# Fitting a nanobody to the helices of diatom prefoldin subunit 2

How do you cover a greasy patch on a helical protein without burying the polar groups around it unpaired? That was the problem on prefoldin subunit 2 from Bacillariophyta, where leucine, methionine and valine side chains lay among acids, bases and asparagines. All structures and binding effects here were predicted by building and assessing computer models, and none was measured.

Target sequence: MATTAVPQAVAQKYRELTQDCQQLMSKIAELETDRNEHKLVEETLEPLDPDRRAFRLVGGVLVERTVKEVLPSVRTNRENMEKVIGNLTERLNTKQKETAEFRKKHNLVEGKDPRT

Starting nanobody: DVQLVESGGGSVQAGGSLRLSCAASGKTSSIKAMGWFRQAPGKEREGVAAGNRYLDDTYYADSVKGRFTVSLDNAENTVYLQMNSLKPEDTALYYCAASTWFGDDPLDPEGYAYWGQGTQVTVSS

Co-folded model of the target and the binder:
């Protein structure tokens, strides 16, 4: 193999691209966990009597509400999390393509630090 | 819980600039959005600018578009408001706010659970 060192700017850009992908994947996983928890709450509340007691945490204080007051908020938050997850997933796909193109252009090896 | 501390308020002549900052502490990993709100005497609190912690999207009231810039530093749990070309109409108590949820309207104060004490911005003509 040629002993040509990878230029420092190329190595740094590649690290930035791979770190961006890792950060996006981590954000998606975090939100997917939170979204699933909200979905479970939503499914638990949905069959209940709308006037039944439910509690909401507001600024560290447990505030008594009813199912009809809480369920729409939980549902809206879960739906909005899904929209954010969708957007992040599109960004991840785009960044992964950019990273693959950069790797090919500079003859880099996937998953290997191109340190100079 | 989350605590918010604003700074950077003050007095400036029309056309001037100010930069507000707001540092969050406590359970900051739960924050989904941060924003800036303002309340002038005798008026209701209104949304000024807000950002999403996970996306680069920013939102602005029509009255401040092109003059104000919101930015979030997730590593420092800090939101900034750069205010340029200030007008006397911008005079208000400015509040930092944080939400643990993604609301439908990033500039709706009802979507925010945590609030700072406010920092006064006064713009003289």
């Amino acid at each position: 193999m040629a002993t040509t060192a990878v230029p420092q700017a190329v190595a740094q850009k590649y690290r930035e691209l791979t770190q961006d992908c890792q950060q996006l994947m981590s954000k998606i996983a975090e939100l997917e966990t939170d979204r699933n928890e909200h979905k479970l709450v939503e499914e638990t509340l949905e069959p209940l009597d709308p006037d039944r007691r439910a509690f909401r945490l507001v600024g560290g204080v447990l505030v008594e509400r009813t199912v009809k007051e809480v369920l729409p908020s939980v549902r809206t938050n879960r739906e909005n999390m899904e929209k954010v997850i969708g957007n992040l997933t599109e960004r991840l796909n785009t960044k992964q393509k950019e990273t693959a193109e950069f790797r090919k252009k500079h003859n880099l090896v996937e998953g290997k630090d191109p340190r100079t | 819980d989350v605590q918010l501390v604003e700074s950077g308020g003050g007095s400036v002549q029309a056309g001037g600039s100010l930069r507000l900052s707001c540092a969050a502490s406590g359970k900051t990993s739960s924050i989904k959005a941060m924003g800036w709100f303002r309340q002038a005497p005798g008026k209701e609190r209104e949304g000024v600018a807000a950002g999403n912690r996970y996306l680069d999207d920013t939102y602005y009231a029509d009255s401040v578009k092109g003059r104000f810039t919101v930015s979030l530093d997730n590593a420092e749990n800090t939101v900034y408001l750069q205010m340029n070309s200030l007008k006397p109409e911008d005079t208000a108590l400015y509040y930092c706010a944080a939400s643990t949820w993604f609301g439908d309207d990033p500039l709706d104060p009802e979507g925010y659970a945590y609030w700072g004490q406010g920092t006064q911005v006064t713009v003289s003509s």

Numbering is sequential along each chain, with no antibody scheme. In the starting model, the binder's Lys32 (CDR1), Tyr54 (CDR2) and Phe102 (CDR3) gathered around target Leu31. Binder Leu55 and Trp101 lay along a second target helix, which included Asn77, Val84 and Leu88.

## Step 1: K32D and F102S

Together, K32D and F102S were predicted to be harmful. Binder Lys32 had rested on target Leu31 and formed a salt bridge with Asp34, while the ring of binder Phe102 had covered target Leu31, Met81 and Val84. The variant could not be placed reliably. An acid facing an acid could explain that, as could the loss of the ring.

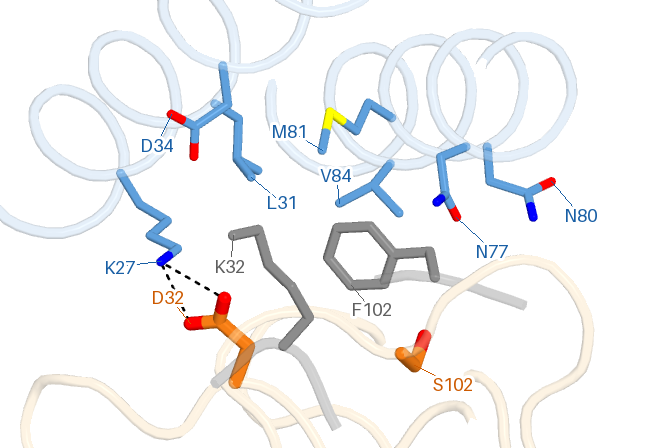
K32D and F102S, with old side chains gray, new ones orange and target residues, including Leu31, Asp34 and Met81, blue. These views use one predicted model apiece and draw its polar contacts as dashes; the description keeps to bonds found in a majority of the models.

## Step 2: Y54R

The calculation strongly disfavored Y54R. Binder Tyr54 had lain against target Lys27, Glu30 and Leu31, hydrogen bonding to Glu30. Arginine can pair with glutamate, yet no dependable binding position emerged. A flexible, charged chain was probably a poor substitute for a flat ring against leucine and the hydrocarbon stem of lysine.

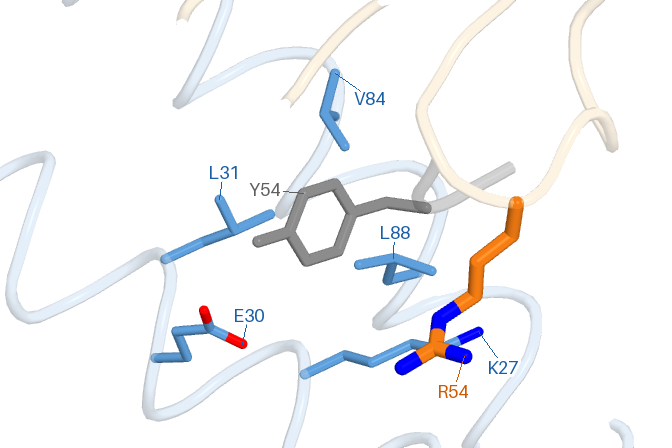
Y54R laid onto the earlier design's pose, near target Lys27, Glu30 and Leu31.

## Step 3: A33Y

A33Y was predicted to be helpful and was carried forward. Neither alanine nor tyrosine at this CDR1 position made a lasting contact with the target, but binder Tyr54 now also reached target Leu88. The benefit may have been indirect, with the larger residue shaping the neighboring loops.

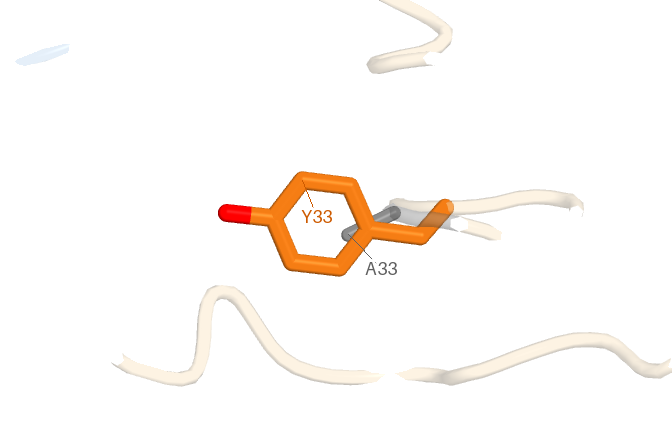
A33Y in the binder, with no target residue close enough to draw.

## Step 4: S99A and T100I

S99A with T100I was strongly disfavored relative to the best design so far. In CDR3, Ser99 had made no steady target contact and Thr100 had only grazed target Asn77, so the contacts did not explain why the variant's placement became uncertain. Both changes removed hydroxyls, which may have supported the loop's shape.

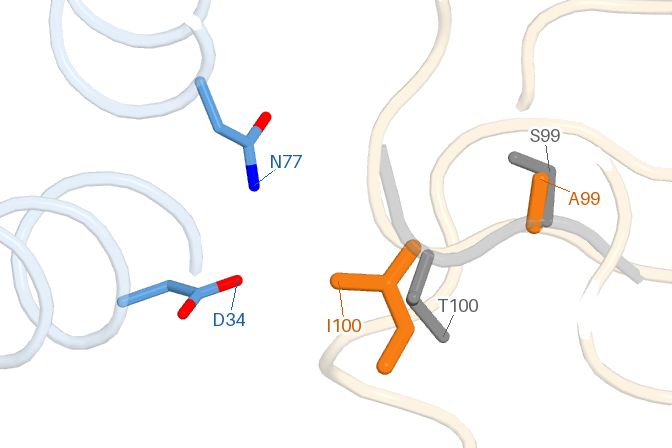
S99A and T100I overlaid on the earlier pose, with target Asp34 and Asn77.

## Step 5: Y54N

Y54N was predicted to be very harmful. Binder Tyr54 had spanned both helices, touching target Lys27, Leu31 and Leu88, with a hydrogen bond to Glu30 and a backbone hydrogen bond to Lys27. The variant had no well-defined fit. Asparagine can also hydrogen bond, but presumably lacked the reach and nonpolar surface to bridge these helices.

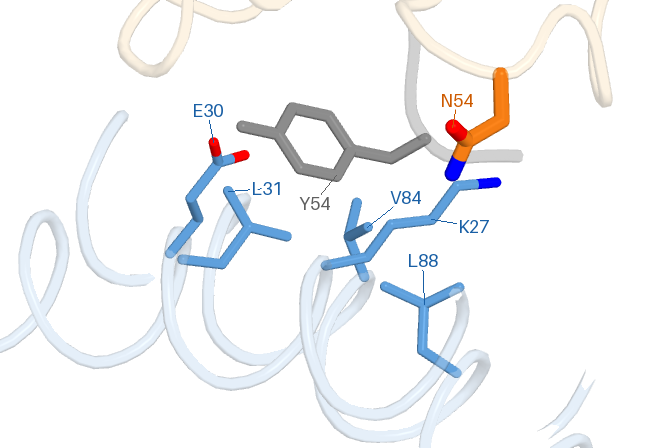
Y54N placed on the earlier pose, among target Lys27, Glu30, Leu31 and Leu88.

## Step 6: Y54L and F102S

Pairing Y54L with F102S was heavily disfavored by the calculation, and left the binder's position unresolved. Leucine kept binder position 54 hydrophobic but had no hydroxyl for target Glu30. Serine removed the ring that had contacted target Leu31, Asn80, Met81 and Val84. Either loss could have been responsible.

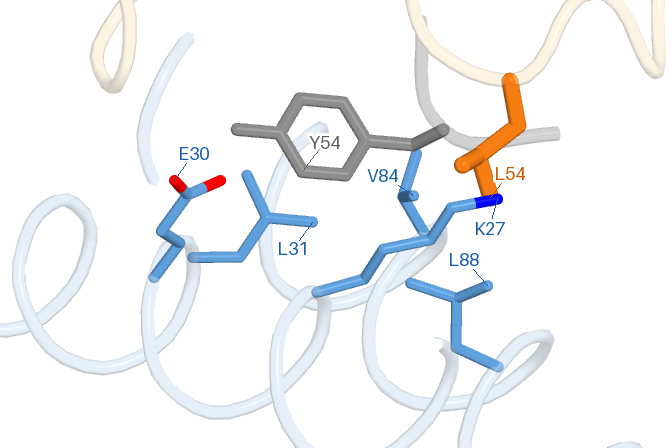
Y54L superimposed on the earlier pose, beside target Glu30, Leu31 and Leu88.

## Step 7: K32N and D56G

K32N and D56G together were predicted to do substantial harm. Binder Lys32 had paired with target Asp34, and binder Asp56, in CDR2, with target Arg91. Neutral replacements could form neither salt bridge, and asparagine also offered less hydrocarbon to target Leu31. No trustworthy complex resulted, and this step could not separate the two changes.

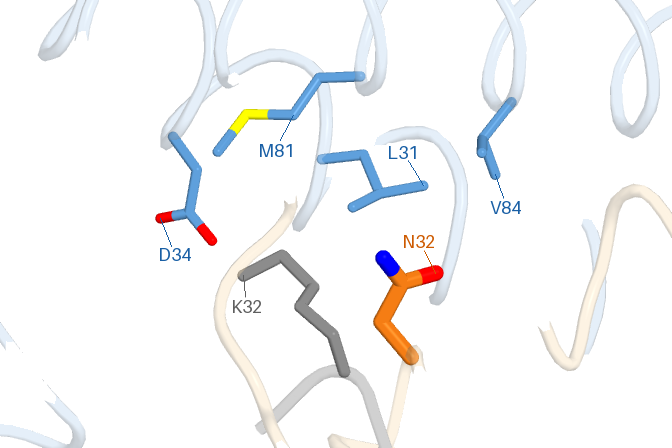
K32N with target Leu31, Asp34, Met81 and Val84.

## Step 8: L55F and F102Y

The calculation strongly disfavored L55F combined with F102Y. Binder Leu55 had nestled against target Val84, Asn87 and Leu88, sharing Val84 with binder Phe102. Although both swaps were chemically modest, the variant found no convincing fit. Extra bulk at position 55, or a hydroxyl pushed toward target Leu31 and Met81, may have disrupted the packing.

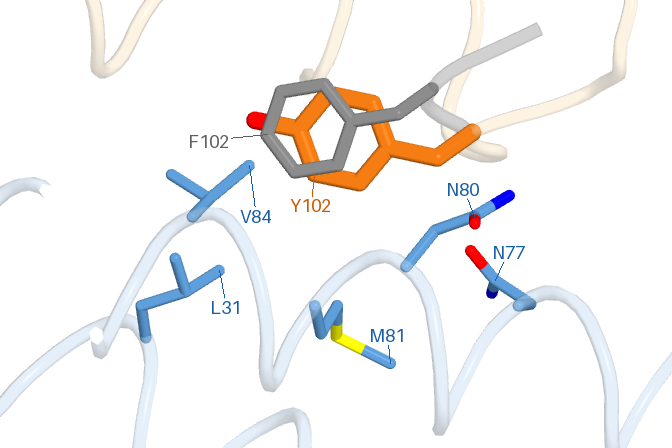
F102Y among target Leu31, Asn80, Met81 and Val84.

## Step 9: Y54I and F102S

Y54I plus F102S was predicted to be severely harmful. Both binder rings that had met target Leu31 were gone, and the new contacts could not be established. As with leucine, a branched hydrocarbon at position 54 apparently could not sustain the interface alongside serine at position 102.

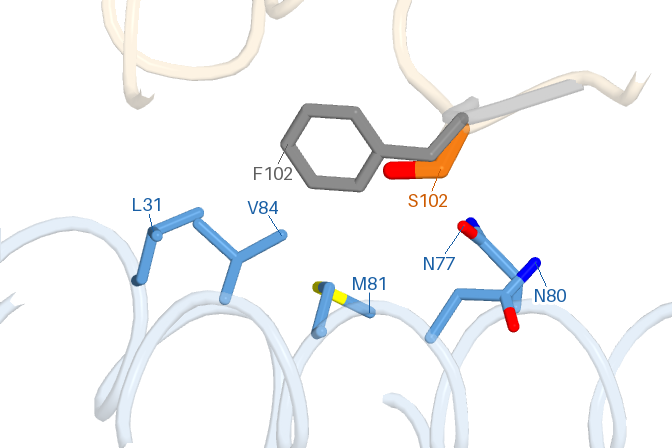
F102S laid onto the earlier pose, facing target Leu31, Met81 and Val84.

## Step 10: Y54E and F102Q

Y54E with F102Q was also strongly disfavored, and gave no reliable arrangement. In the old geometry, glutamate would have brought negative charge near target Glu30, and glutamine a polar amide against target Leu31, Met81 and Val84. Both were plausible mismatches.

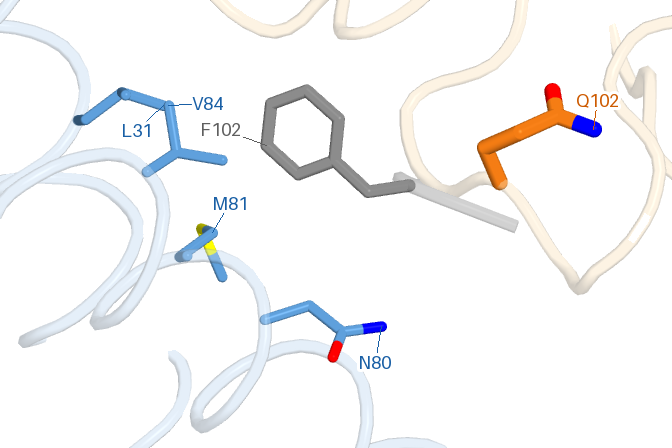
F102Q overlaid on the earlier pose, with target Leu31, Asn80, Met81 and Val84.

## Step 11: S30R and G103T

The calculation favored S30R with G103T, and both joined A33Y in the best design so far. Binder Ser30, in CDR1, had made no steady contact, whereas arginine formed salt bridges with target Asp34 and Glu37. These acids sat about a helical turn apart, a spacing suited to arginine's broad charged tip. Binder position 103, in CDR3, had no persistent contact before or after. Arginine was therefore the likelier contributor, although it was not tested alone.

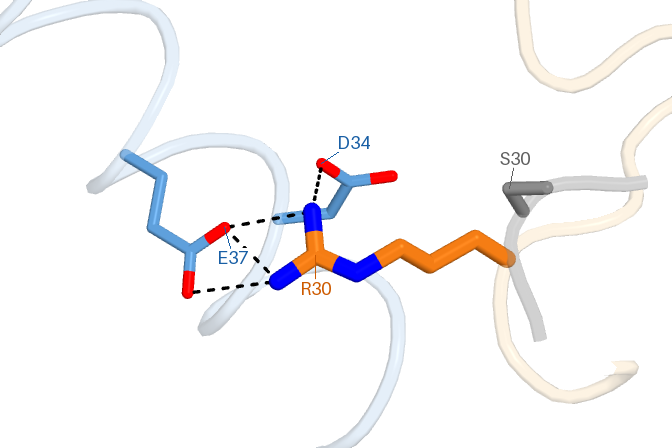
S30R beside target Asp34 and Glu37.

## Step 12: D56N and W101F

D56N and W101F were predicted to be harmless but brought no gain, so neither was kept. Binder Trp101 had contacted target Arg56, Ser73, Val74 and Asn77, and the smaller phenylalanine retained only Asn77. Binder Asp56 by now merely brushed target Arg91, and its replacement brushed target Lys27.

Backbone hydrogen bonds shifted too: binder Tyr54 and Leu55 gained them with target Lys27 and Arg91 respectively, while binder Phe102 lost its bond to target Asn77. The gains and losses may have cancelled.

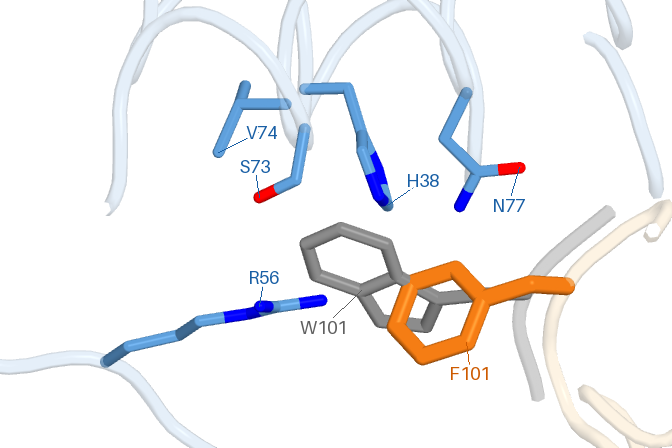
W101F near target Arg56, Ser73, Val74 and Asn77.

## Step 13: R30H and L55I

R30H with L55I was neither favored nor disfavored, leaving the best design so far unchanged. Histidine replaced the salt bridges to target Asp34 and Glu37 with a hydrogen bond to Asp34. Isoleucine covered target Val84, Asn87 and Leu88 as leucine had, while binder Lys32 lost contact with target Met81. A polar partner at binder position 30 and a leucine-sized hydrocarbon at 55 seemed sufficient in combination.

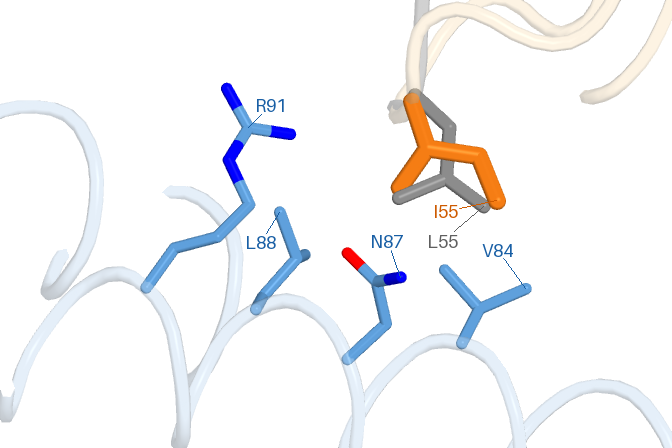
L55I against target Val84, Asn87, Leu88 and Arg91.

## Step 14: S29K and F102W

S29K and F102W were predicted to be very harmful as a pair. Binder position 29, in CDR1, only skimmed target Glu30 with either residue. Tryptophan at binder position 102 still met target Leu31, Met81 and Val84 and added packing on Asn77, but lost the packing and backbone hydrogen bond with Asn80. The larger ring may have displaced the loop, though the lysine could have contributed.

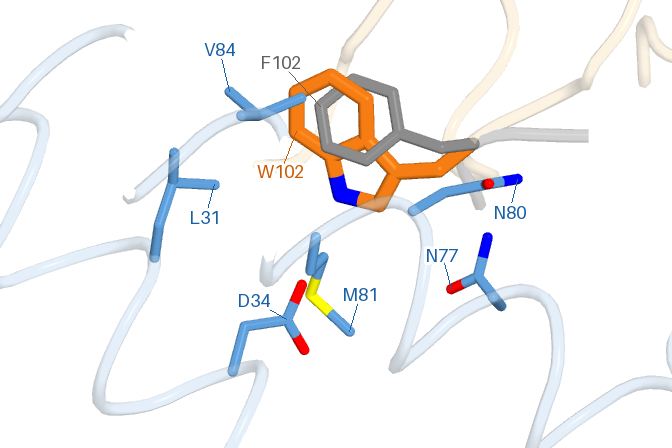
F102W among target Leu31, Asn77, Asn80, Met81 and Val84.

## Step 15: R53A and D56G

R53A with D56G was favored by the calculation, and both CDR2 changes were kept. Binder Arg53 had formed a salt bridge with target Glu30, whereas alanine just grazed target Lys27. Glycine gave up a marginal contact with target Arg91, and binder Leu55 gained a backbone hydrogen bond to that arginine.

Exposed salt bridges often contribute little, and smaller residues may have let the loop settle better. The result also cast suspicion on K32N in step 7, although the surrounding sequence differed.

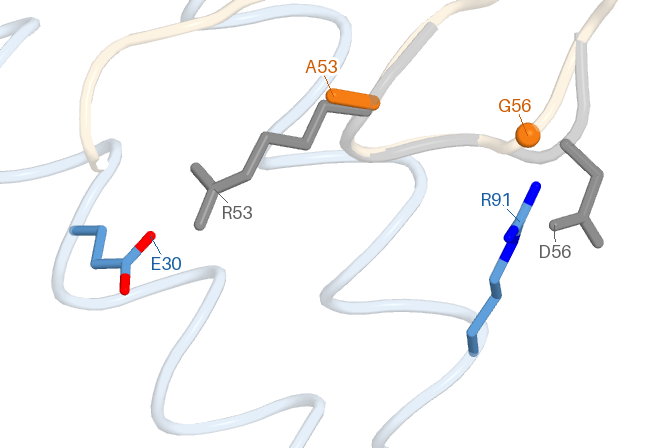
R53A and D56G with target Glu30 and Arg91.

## Step 16: L55Q and Y114L

The combination of L55Q and Y114L was predicted to be harmful. Glutamine kept the contact with target Val84 and the backbone bond to Arg91, but traded packing on Asn87 and Leu88 for a hydrogen bond to Asn87. In CDR3, Y114L removed a faint contact with target Leu57, and binder Trp101 picked up target Arg56. Uncovering target Leu88 was a plausible cost, though not an isolated one.

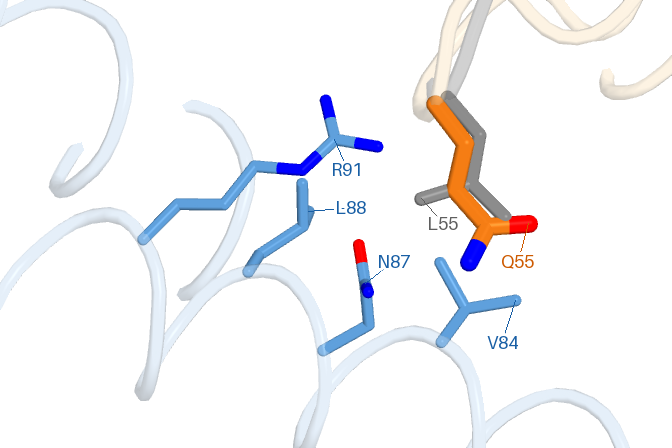
L55Q beside target Val84, Asn87, Leu88 and Arg91.

## Step 17: T103L and E110L

The calculation disfavored T103L with E110L, and both were dropped. In CDR3, Thr103 had lightly touched target Asn80, and binder Glu110 target Val58. Neither leucine held a contact, and binder Lys32 lost its packing on target Met81. The changes seemingly added hydrophobic surface with no partner on the target.

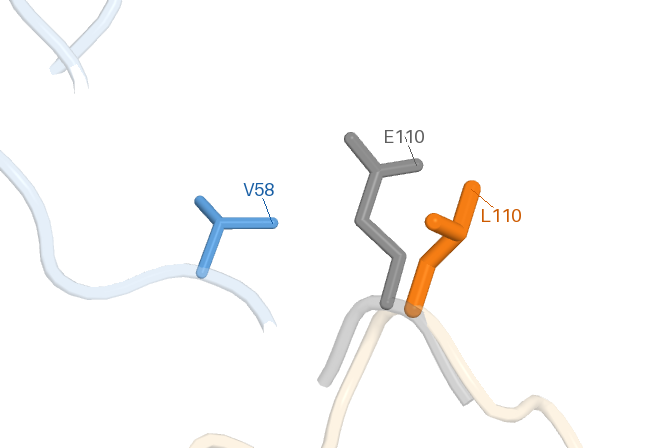
E110L with target Val58.

## The best design and what the target wanted

The best design came from step 15 and carried S30R, A33Y, R53A, D56G and G103T. It was strongly favored over the start, although its interface was predicted with only moderate confidence.

Final sequence: DVQLVESGGGSVQAGGSLRLSCAASGKTSRIKYMGWFRQAPGKEREGVAAGNAYLGDTYYADSVKGRFTVSLDNAENTVYLQMNSLKPEDTALYYCAASTWFTDDPLDPEGYAYWGQGTQVTVSS

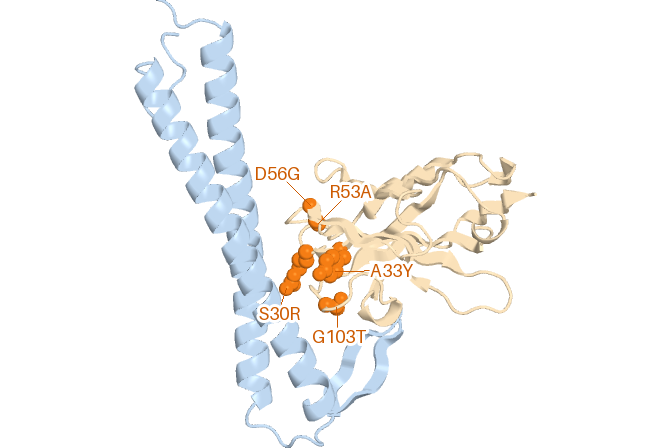
The whole final complex, with the target pale blue, the binder pale orange and side chains that differ from the start as orange spheres.

The predictions favored an aromatic core around target Leu31. Binder Tyr54 bridged the helices and hydrogen bonded to target Glu30, while binder Phe102 covered target Met81 and Val84, with backbone bonds to Asn77 and Asn80. The evidence was firmer for Tyr54, since Phe102 was never changed alone. Beside them, binder position 55 suited leucine or isoleucine against target Val84 and Leu88.

Around that core, the calculation preferred partners for target Asp34 and Glu37: binder Lys32 and Arg30, with histidine tolerated at 30. Binder position 101 accepted tryptophan or phenylalanine against target Asn77. The modelled interface also included untested contacts, from binder Asp104 to target Asn80 and from binder Ala113 and Trp115 to the target's Leu57 to Gly60 segment. Tyrosine at binder position 33 and the small pair at 53 and 56 were favored, probably as support for the loops.

The predictions argued against designs that removed either core ring, enlarged Phe102, replaced Lys32, made position 55 bulky or polar, removed both hydroxyls at 99 and 100, or added leucines where the target offered them nothing to cover.